Fitting a helical minibinder to a face of strands and loops

How does a helical protein grip a surface where greasy side chains sit among threonines, charges and exposed backbone? It has to cover the nonpolar parts without stripping polar groups of water and leaving them unpaired. That is the problem posed by this site on a carboxypeptidase regulatory-like domain-containing protein from Variovorax.

The target sequence: MNIIAPILLAAGLAALQPAASGAPFVDAPVLAPGTHASGGISEEDREEMRQKQGLYTLHLAFAEARSGAYLAGITLLIEPLDRGAPLGPYADCGPLFNVALRPGAYRVTAIYQGATRTKTVRVGKAATQATLYWPEPGDS

The starting minibinder, 81 residues long: SIPTTPGEIEAEMERIRQILREYQPDASDDEVEAEAEVVYVLMRRVWLDPSKRERVREIIAQTVSGNPALARALQARAAEL

Predicted starting complex, target first:
Amino acid sequence: MNIIAPILLAAGLAALQPAASGAPFVDAPVLAPGTHASGGISEEDREEMRQKQGLYTLHLAFAEARSGAYLAGITLLIEPLDRGAPLGPYADCGPLFNVALRPGAYRVTAIYQGATRTKTVRVGKAATQATLYWPEPGDS
Amino acid sequence: SIPTTPGEIEAEMERIRQILREYQPDASDDEVEAEAEVVYVLMRRVWLDPSKRERVREIIAQTVSGNPALARALQARAAEL
């Protein structure tokens, strides 16, 4: 005889949105530095990432310069220019990559199929958006 | 053994740069320097945790996809340490 003790609060998962409190107060999330998300291959995935991007202080995109086509399969390294350990390398990133970083200057190095792009970004209180472009053709 | 002194680290960085230049004759010095940083961090991950060796080999192959000779040379260097 198997008694199922389900976590009966599946509706409780929906109720983790505290409908009773309603108003957003002090619950703005603060992500630990280094917390990241990557994806955006499908339109639905890109929209989901955009809805969550306010949790992150750096928003990266990877694209081909001529066509504007999104690129995936990026190897990504993020290095603080002050003190601190490098973040990554992150494999198989893109087309979008969001990361929570403390304020400061960073060097972003991205490699797409052996072609390297580097960009310096400054992260502050407001989120910073940056796109890295590969000007070589991505037609094959 | 894992490079520890600044001299040992620089020697390893220079070995990596040499491999990158050999297989990418058109790469600029800035590109080689940036790529070497990525490769060095990957190699250190293996040295600190050998169970990650196969994963790092896969990452190297993906990172320089389109240049299998370079991928093999980098993978061989990572295995020597």
């Amino acid at each position: 005889m198997n008694i199922i003790a389900p976590i009966l609060l599946a509706a409780g998962l929906a109720a983790l949105q505290p409908a009773a409190s309603g108003a957003p107060f002090v619950d703005a999330p603060v992500l630990a530095p280094g917390t990241h998300a990557s994806g955006g291959i499908s339109e639905e995935d890109r929209e989901e990432m955009r809805q969550k991007q306010g949790l992150y202080t750096l928003h990266l995109a990877f694209a081909e310069a001529r066509s504007g086509a999104y690129l995936a399969g990026i190897t990504l390294l993020i290095e603080p220019l002050d003190r601190g350990a490098p973040l990554g390398p992150y494999a198989d990133c893109g087309p979008l990559f969001n990361v929570a970083l403390r304020p400061g200057a960073y060097r972003v190095t991205a490699i797409y199929q052996g072609a390297t792009r580097t960009k310096t970004v400054r992260v502050g209180k407001a989120a910073t958006q940056a796109t890295l472009y590969w000007p070589e053709p991505g037609d094959s | 053994s894992i490079p520890t002194t600044p001299g040992e680290i620089e020697a390893e960085m220079e070995r990596i740069r040499q491999i990158l230049r050999e297989y990418q004759p058109d790469a600029s010095d800035d590109e080689v320097e940036a790529e070497a940083e990525v490769v060095y961090v990957l190699m250190r991950r293996v040295w600190l945790d050998p169970s990650k060796r196969e994963r790092v080999r896969e990452i190297i192959a993906q990172t320089v996809s389109g240049n299998p000779a370079l991928a093999r040379a980098l993978q061989a260097r990572a295995a020597e340490l």

All structures here are computed models, and all binding outcomes are predictions drawn from them rather than measurements. Each design edits the incumbent, the best binder so far, and its edits carry forward only if it takes over that role.

1. Is binding impaired by I59G? Yes, severely, in the prediction. Ile59 on binder helix 3 rests against the target's Ala91, and with glycine no reliable complex emerges. Glycine removes the side chain and tends to loosen helices, so either effect could be responsible.

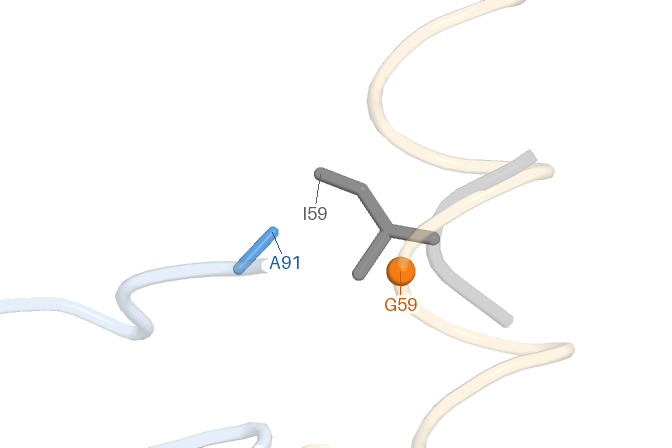
I59G overlaid on the incumbent's pose near target Ala91, with the old side chain in gray, the new residue in orange and the target in blue. Here and below, any dashes link polar atoms that lie close in one sampled model; some don't hold up in repeat predictions, and the text doesn't count them.

2. Is A34T worth synthesizing for tighter binding? No, it is predicted to bind far worse. Ala34 on binder helix 2 only grazes the target's Thr109, Thr116 and Thr118, yet the variant finds no convincing fit. There may be too little room for a branched side chain.

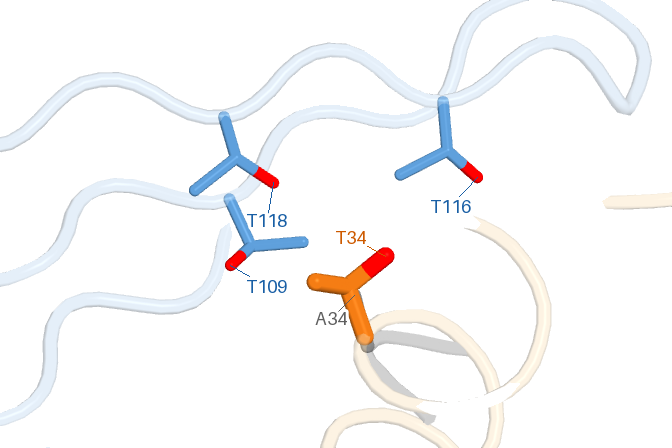
A34T beside target Thr109, Thr116 and Thr118.

3. What does Q62K do to affinity? Predicted affinity decreases. The binder's Gln62 skims the target around Asp92. Lysine forms a salt bridge with that aspartate, as does binder Arg55, but the binder also shifts position, which may cost more than the bridges return.

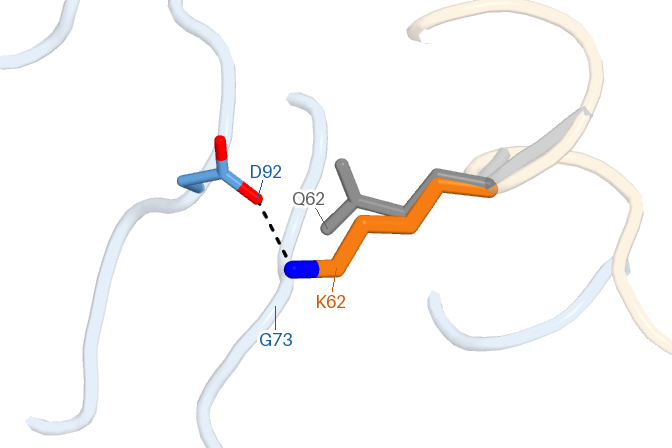
Q62K near target Gly73 and Asp92, with the old binder overlaid on the new pose.

4. Does E35R/V41M/I59V impair binding? Yes, modelled binding weakens. Arg35 keeps the hydrogen bond to target Thr116 and adds one to the target's Gly114 backbone. Met41 reaches target Pro86 as well as Pro89, and Val59 still meets target Ala91. However, binder Glu31 loses its salt bridge to target Arg117. No single edit can be blamed.

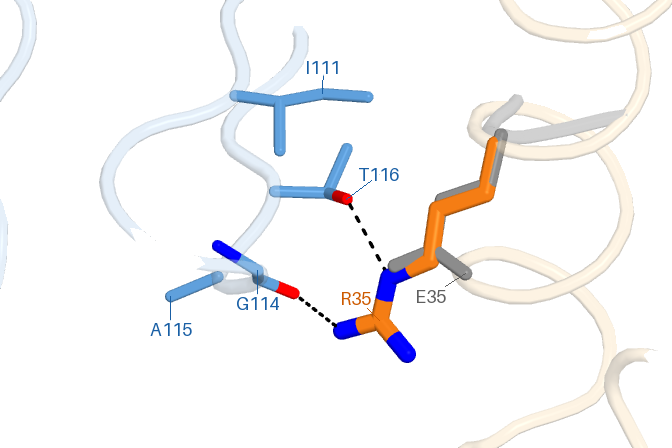
E35R with target Ile111, Gly114, Ala115 and Thr116.

5. Is A34S/E37Y/V38A worth making for a tighter grip? No, expect much weaker binding. The binder's Val38 normally nestles among target Leu77, Pro89, Thr109 and Ile111. Shrinking it could explain the lack of a credible complex, though the other two edits may contribute.

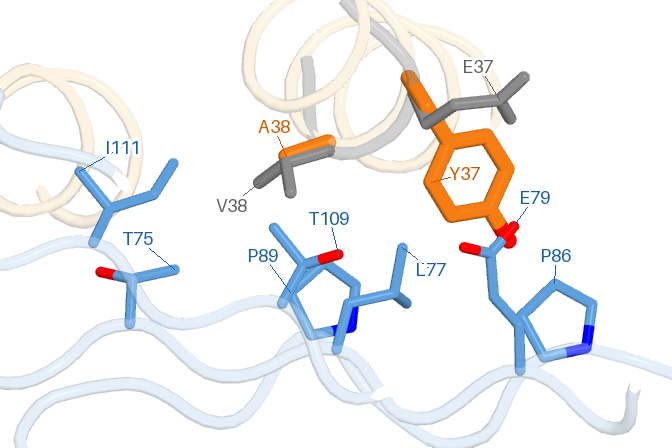
E37Y and V38A overlaid on the incumbent's pose, near target Leu77, Glu79, Pro89 and Ile111.

6. How does L42E affect affinity? Computed affinity falls sharply. The binder's Leu42 lies against the target's Pro89, and the glutamate variant has no dependable placement. A carboxylate is probably a poor cover for a nonpolar proline ring.

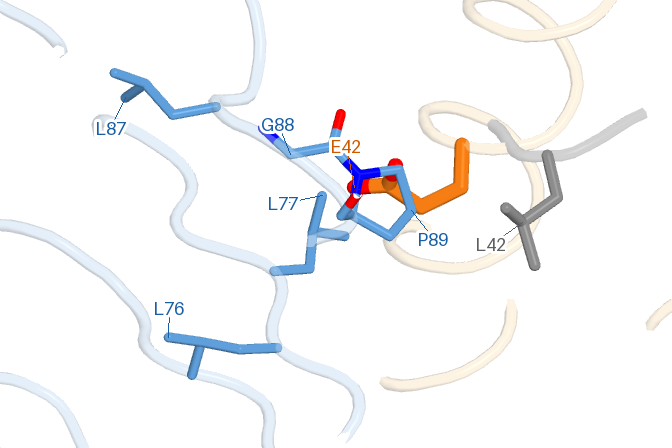
L42E overlaid on the incumbent's pose, near target Leu77, Gly88 and Pro89.

7. Does binding suffer with V64I? Yes, it is predicted to weaken. The binder's Val64 scarcely reaches target Gly114. Isoleucine makes fuller contact, but the binder moves, suggesting that the added bulk disturbs the fit elsewhere.

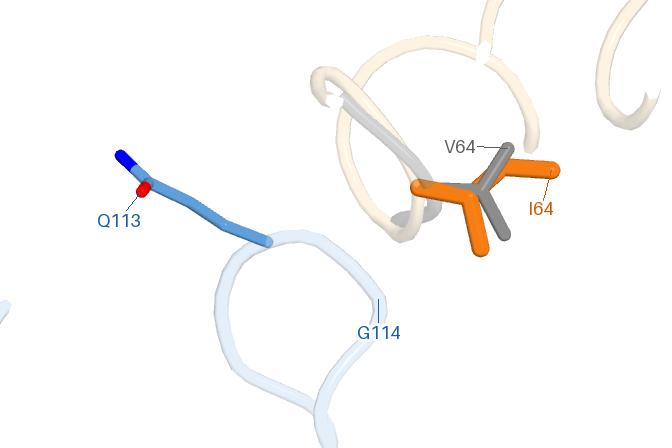
V64I beside target Gln113 and Gly114.

8. Would E35A/E37L/L42F be worth synthesizing? No, its modelled binding is far worse, with no trustworthy arrangement of the pair. The edits remove an acid near target Glu79, but also delete the hydrogen bond to target Thr116 and enlarge the residue facing target Pro89. Their effects cannot be separated.

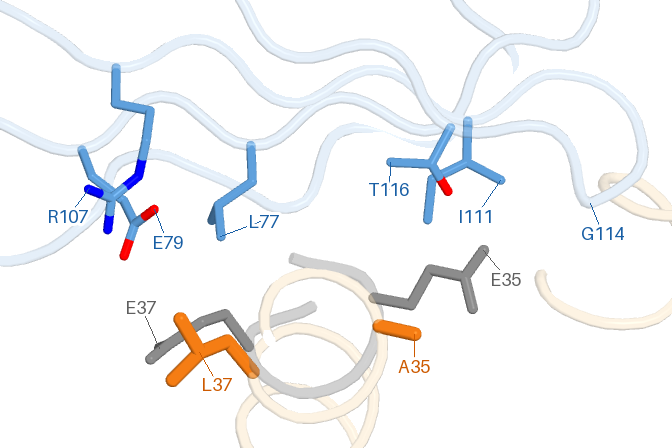
E35A and E37L overlaid on the incumbent's pose, near target Glu79, Arg107 and Thr116.

9. What is the effect of L42W/I59E/T63E on affinity? A large decrease is predicted. The binder's Thr63 normally hydrogen-bonds to target Thr75 and leans on target Ile111, while its backbone pairs with target Gly114. The variant fails to dock convincingly, perhaps because two new charges face nonpolar surface, perhaps because tryptophan crowds the target's Pro89.

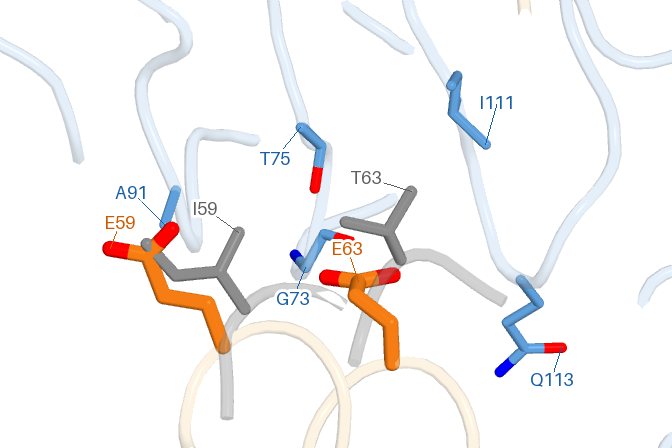
T63E and I59E overlaid on the incumbent's pose, near target Thr75, Ala91 and Ile111.

10. Is binding impaired by E37R? Not at all; predicted binding is greatly enhanced. Glu37 on binder helix 2 sits near another negative charge, the target's Glu79. Arginine forms a salt bridge there and hydrogen-bonds to target Thr109. It also lies against the target's positive Arg107, but turning repulsion into attraction at Glu79 apparently outweighs that. This design becomes the incumbent.

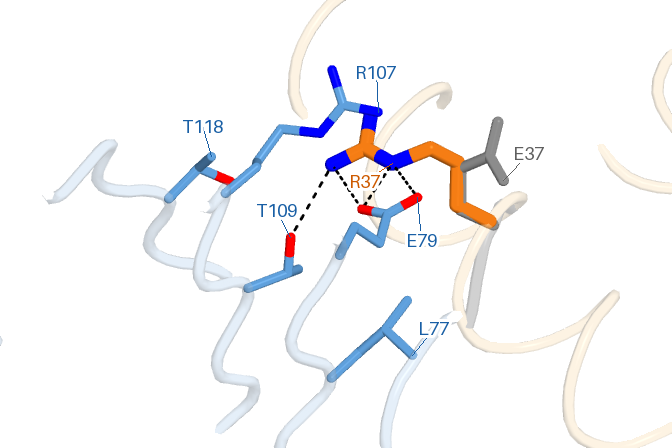
E37R among target Glu79, Arg107 and Thr109.

11. Is adding V41Y worthwhile for tighter binding? Yes, the predicted gain is large. The binder's Val41 touches only Pro89 on the target, whereas tyrosine spans Leu77, Pro86 and Pro89, probably burying more nonpolar surface. Binder Arg45 also gains a hydrogen bond to the target's Pro89 backbone. The incumbent now carries E37R/V41Y.

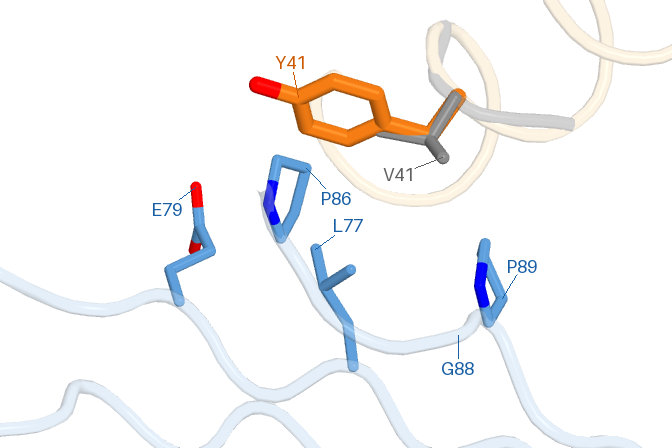
V41Y with target Leu77, Pro86 and Pro89.

12. How does affinity respond to V38W? It drops steeply in the prediction. Valine already fits among target Leu77, Pro89, Thr109 and Ile111, and tryptophan yields no reliable complex. The big ring likely props the two surfaces apart.

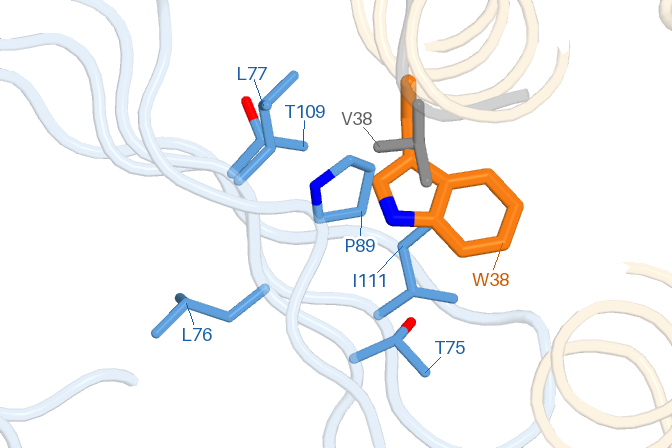
V38W among target Leu77, Pro89, Thr109 and Ile111.

13. Does Y41L/Q62R/V64F impair binding? No, modelled binding is enhanced. Leu41 keeps tyrosine's packing partners. Arg62 turns a packing contact with target Asp92 into a salt bridge, and Phe64 meets target Ile111 where valine met Gly114. Binder Arg55 also bridges to Asp92, and binder Gly66 gains a backbone hydrogen bond with target Gln113, although binder Arg37 and Val38 let go of target Thr109. The credit belongs to the set, and all three edits join E37R in the incumbent.

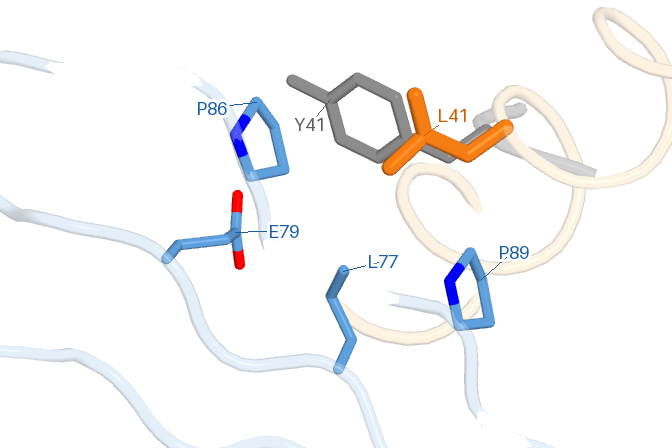
Y41L with target Leu77, Glu79, Pro86 and Pro89.

14. Is L42H worth making for stronger binding? No, it is expected to bind worse. Like leucine, histidine touches target Pro89, but binder Arg37 and Phe64 lose their packing against target Arg107 and Ile111, respectively. The flat, more polar ring may seat the helix less well.

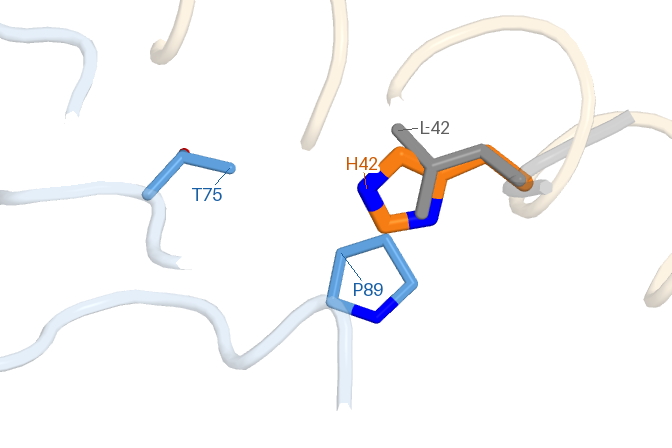
L42H near target Thr75 and Pro89.

15. What happens to affinity with V38M/I59Y/S65T? Computed affinity decreases greatly. Met38 touches more of the target than valine does, Tyr59 stays on target Ala91, and Thr65, in a binder loop, settles against target Gln113. Yet the binder loses Arg55's salt bridge, Phe64's packing and Gly66's backbone bond. Together, the larger side chains may displace helix 3.

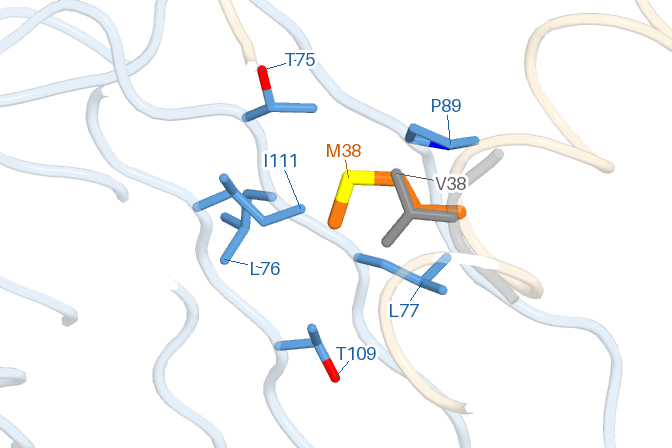
V38M among target Thr75, Leu76, Leu77, Pro89, Thr109 and Ile111.

16. Is binding impaired by F64Q? Yes, heavily, according to the prediction. The binder's Phe64 covers target Ile111, and glutamine leaves no convincing bound arrangement. A polar amide is presumably a poor substitute for the ring against isoleucine.

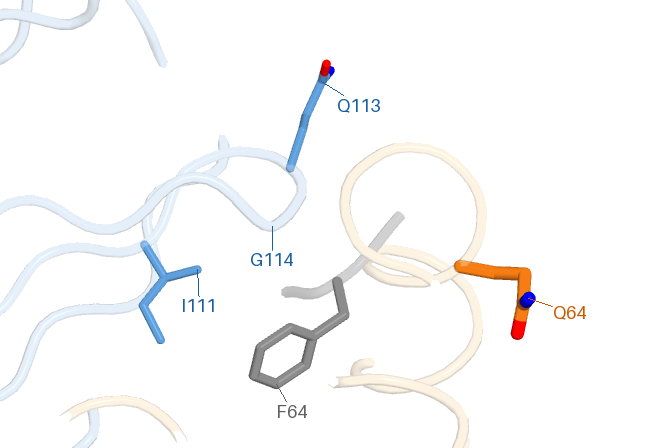
F64Q overlaid on the incumbent's pose, near target Ile111, Gln113 and Gly114.

The best of the series is design 13, which carries E37R/V41L/Q62R/V64F relative to the start. It is predicted to bind far better than the starting binder, and its interface is modelled with confidence.

Its sequence: SIPTTPGEIEAEMERIRQILREYQPDASDDEVEAEARVVYLLMRRVWLDPSKRERVREIIARTFSGNPALARALQARAAEL

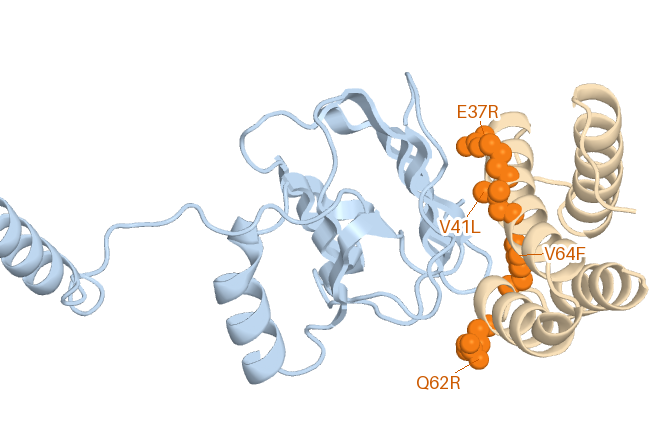
The final complex, with the target in pale blue, the binder in pale orange and side chains that differ from the start as orange spheres.

For this target, the predictions favor a closely fitted nonpolar center. On binder helix 2, that means Val38 against target Leu77, Pro89 and Ile111, leucine or tyrosine at 41 reaching both target prolines, and Leu42 beside them. On helix 3, Ile59 covers target Ala91 and Phe64 covers target Ile111.

Around that center, they favor arginine at binder position 37 facing target Glu79. In the best design, binder Arg55 and Arg62 pair with target Asp92, though lysine at 62 as a lone edit fares worse. Binder Glu35, Arg45, Thr63 and Gly66 supply hydrogen bonds to the target's threonines and backbone.

The predictions disfavor threonine at binder position 34, tryptophan at 38, glycine at 59, an acid at 37, polar replacements at 42 or 64, and isoleucine at 64. They also counsel against judging an edit by its new contacts alone, since several designs gain locally while shifting or losing contacts elsewhere.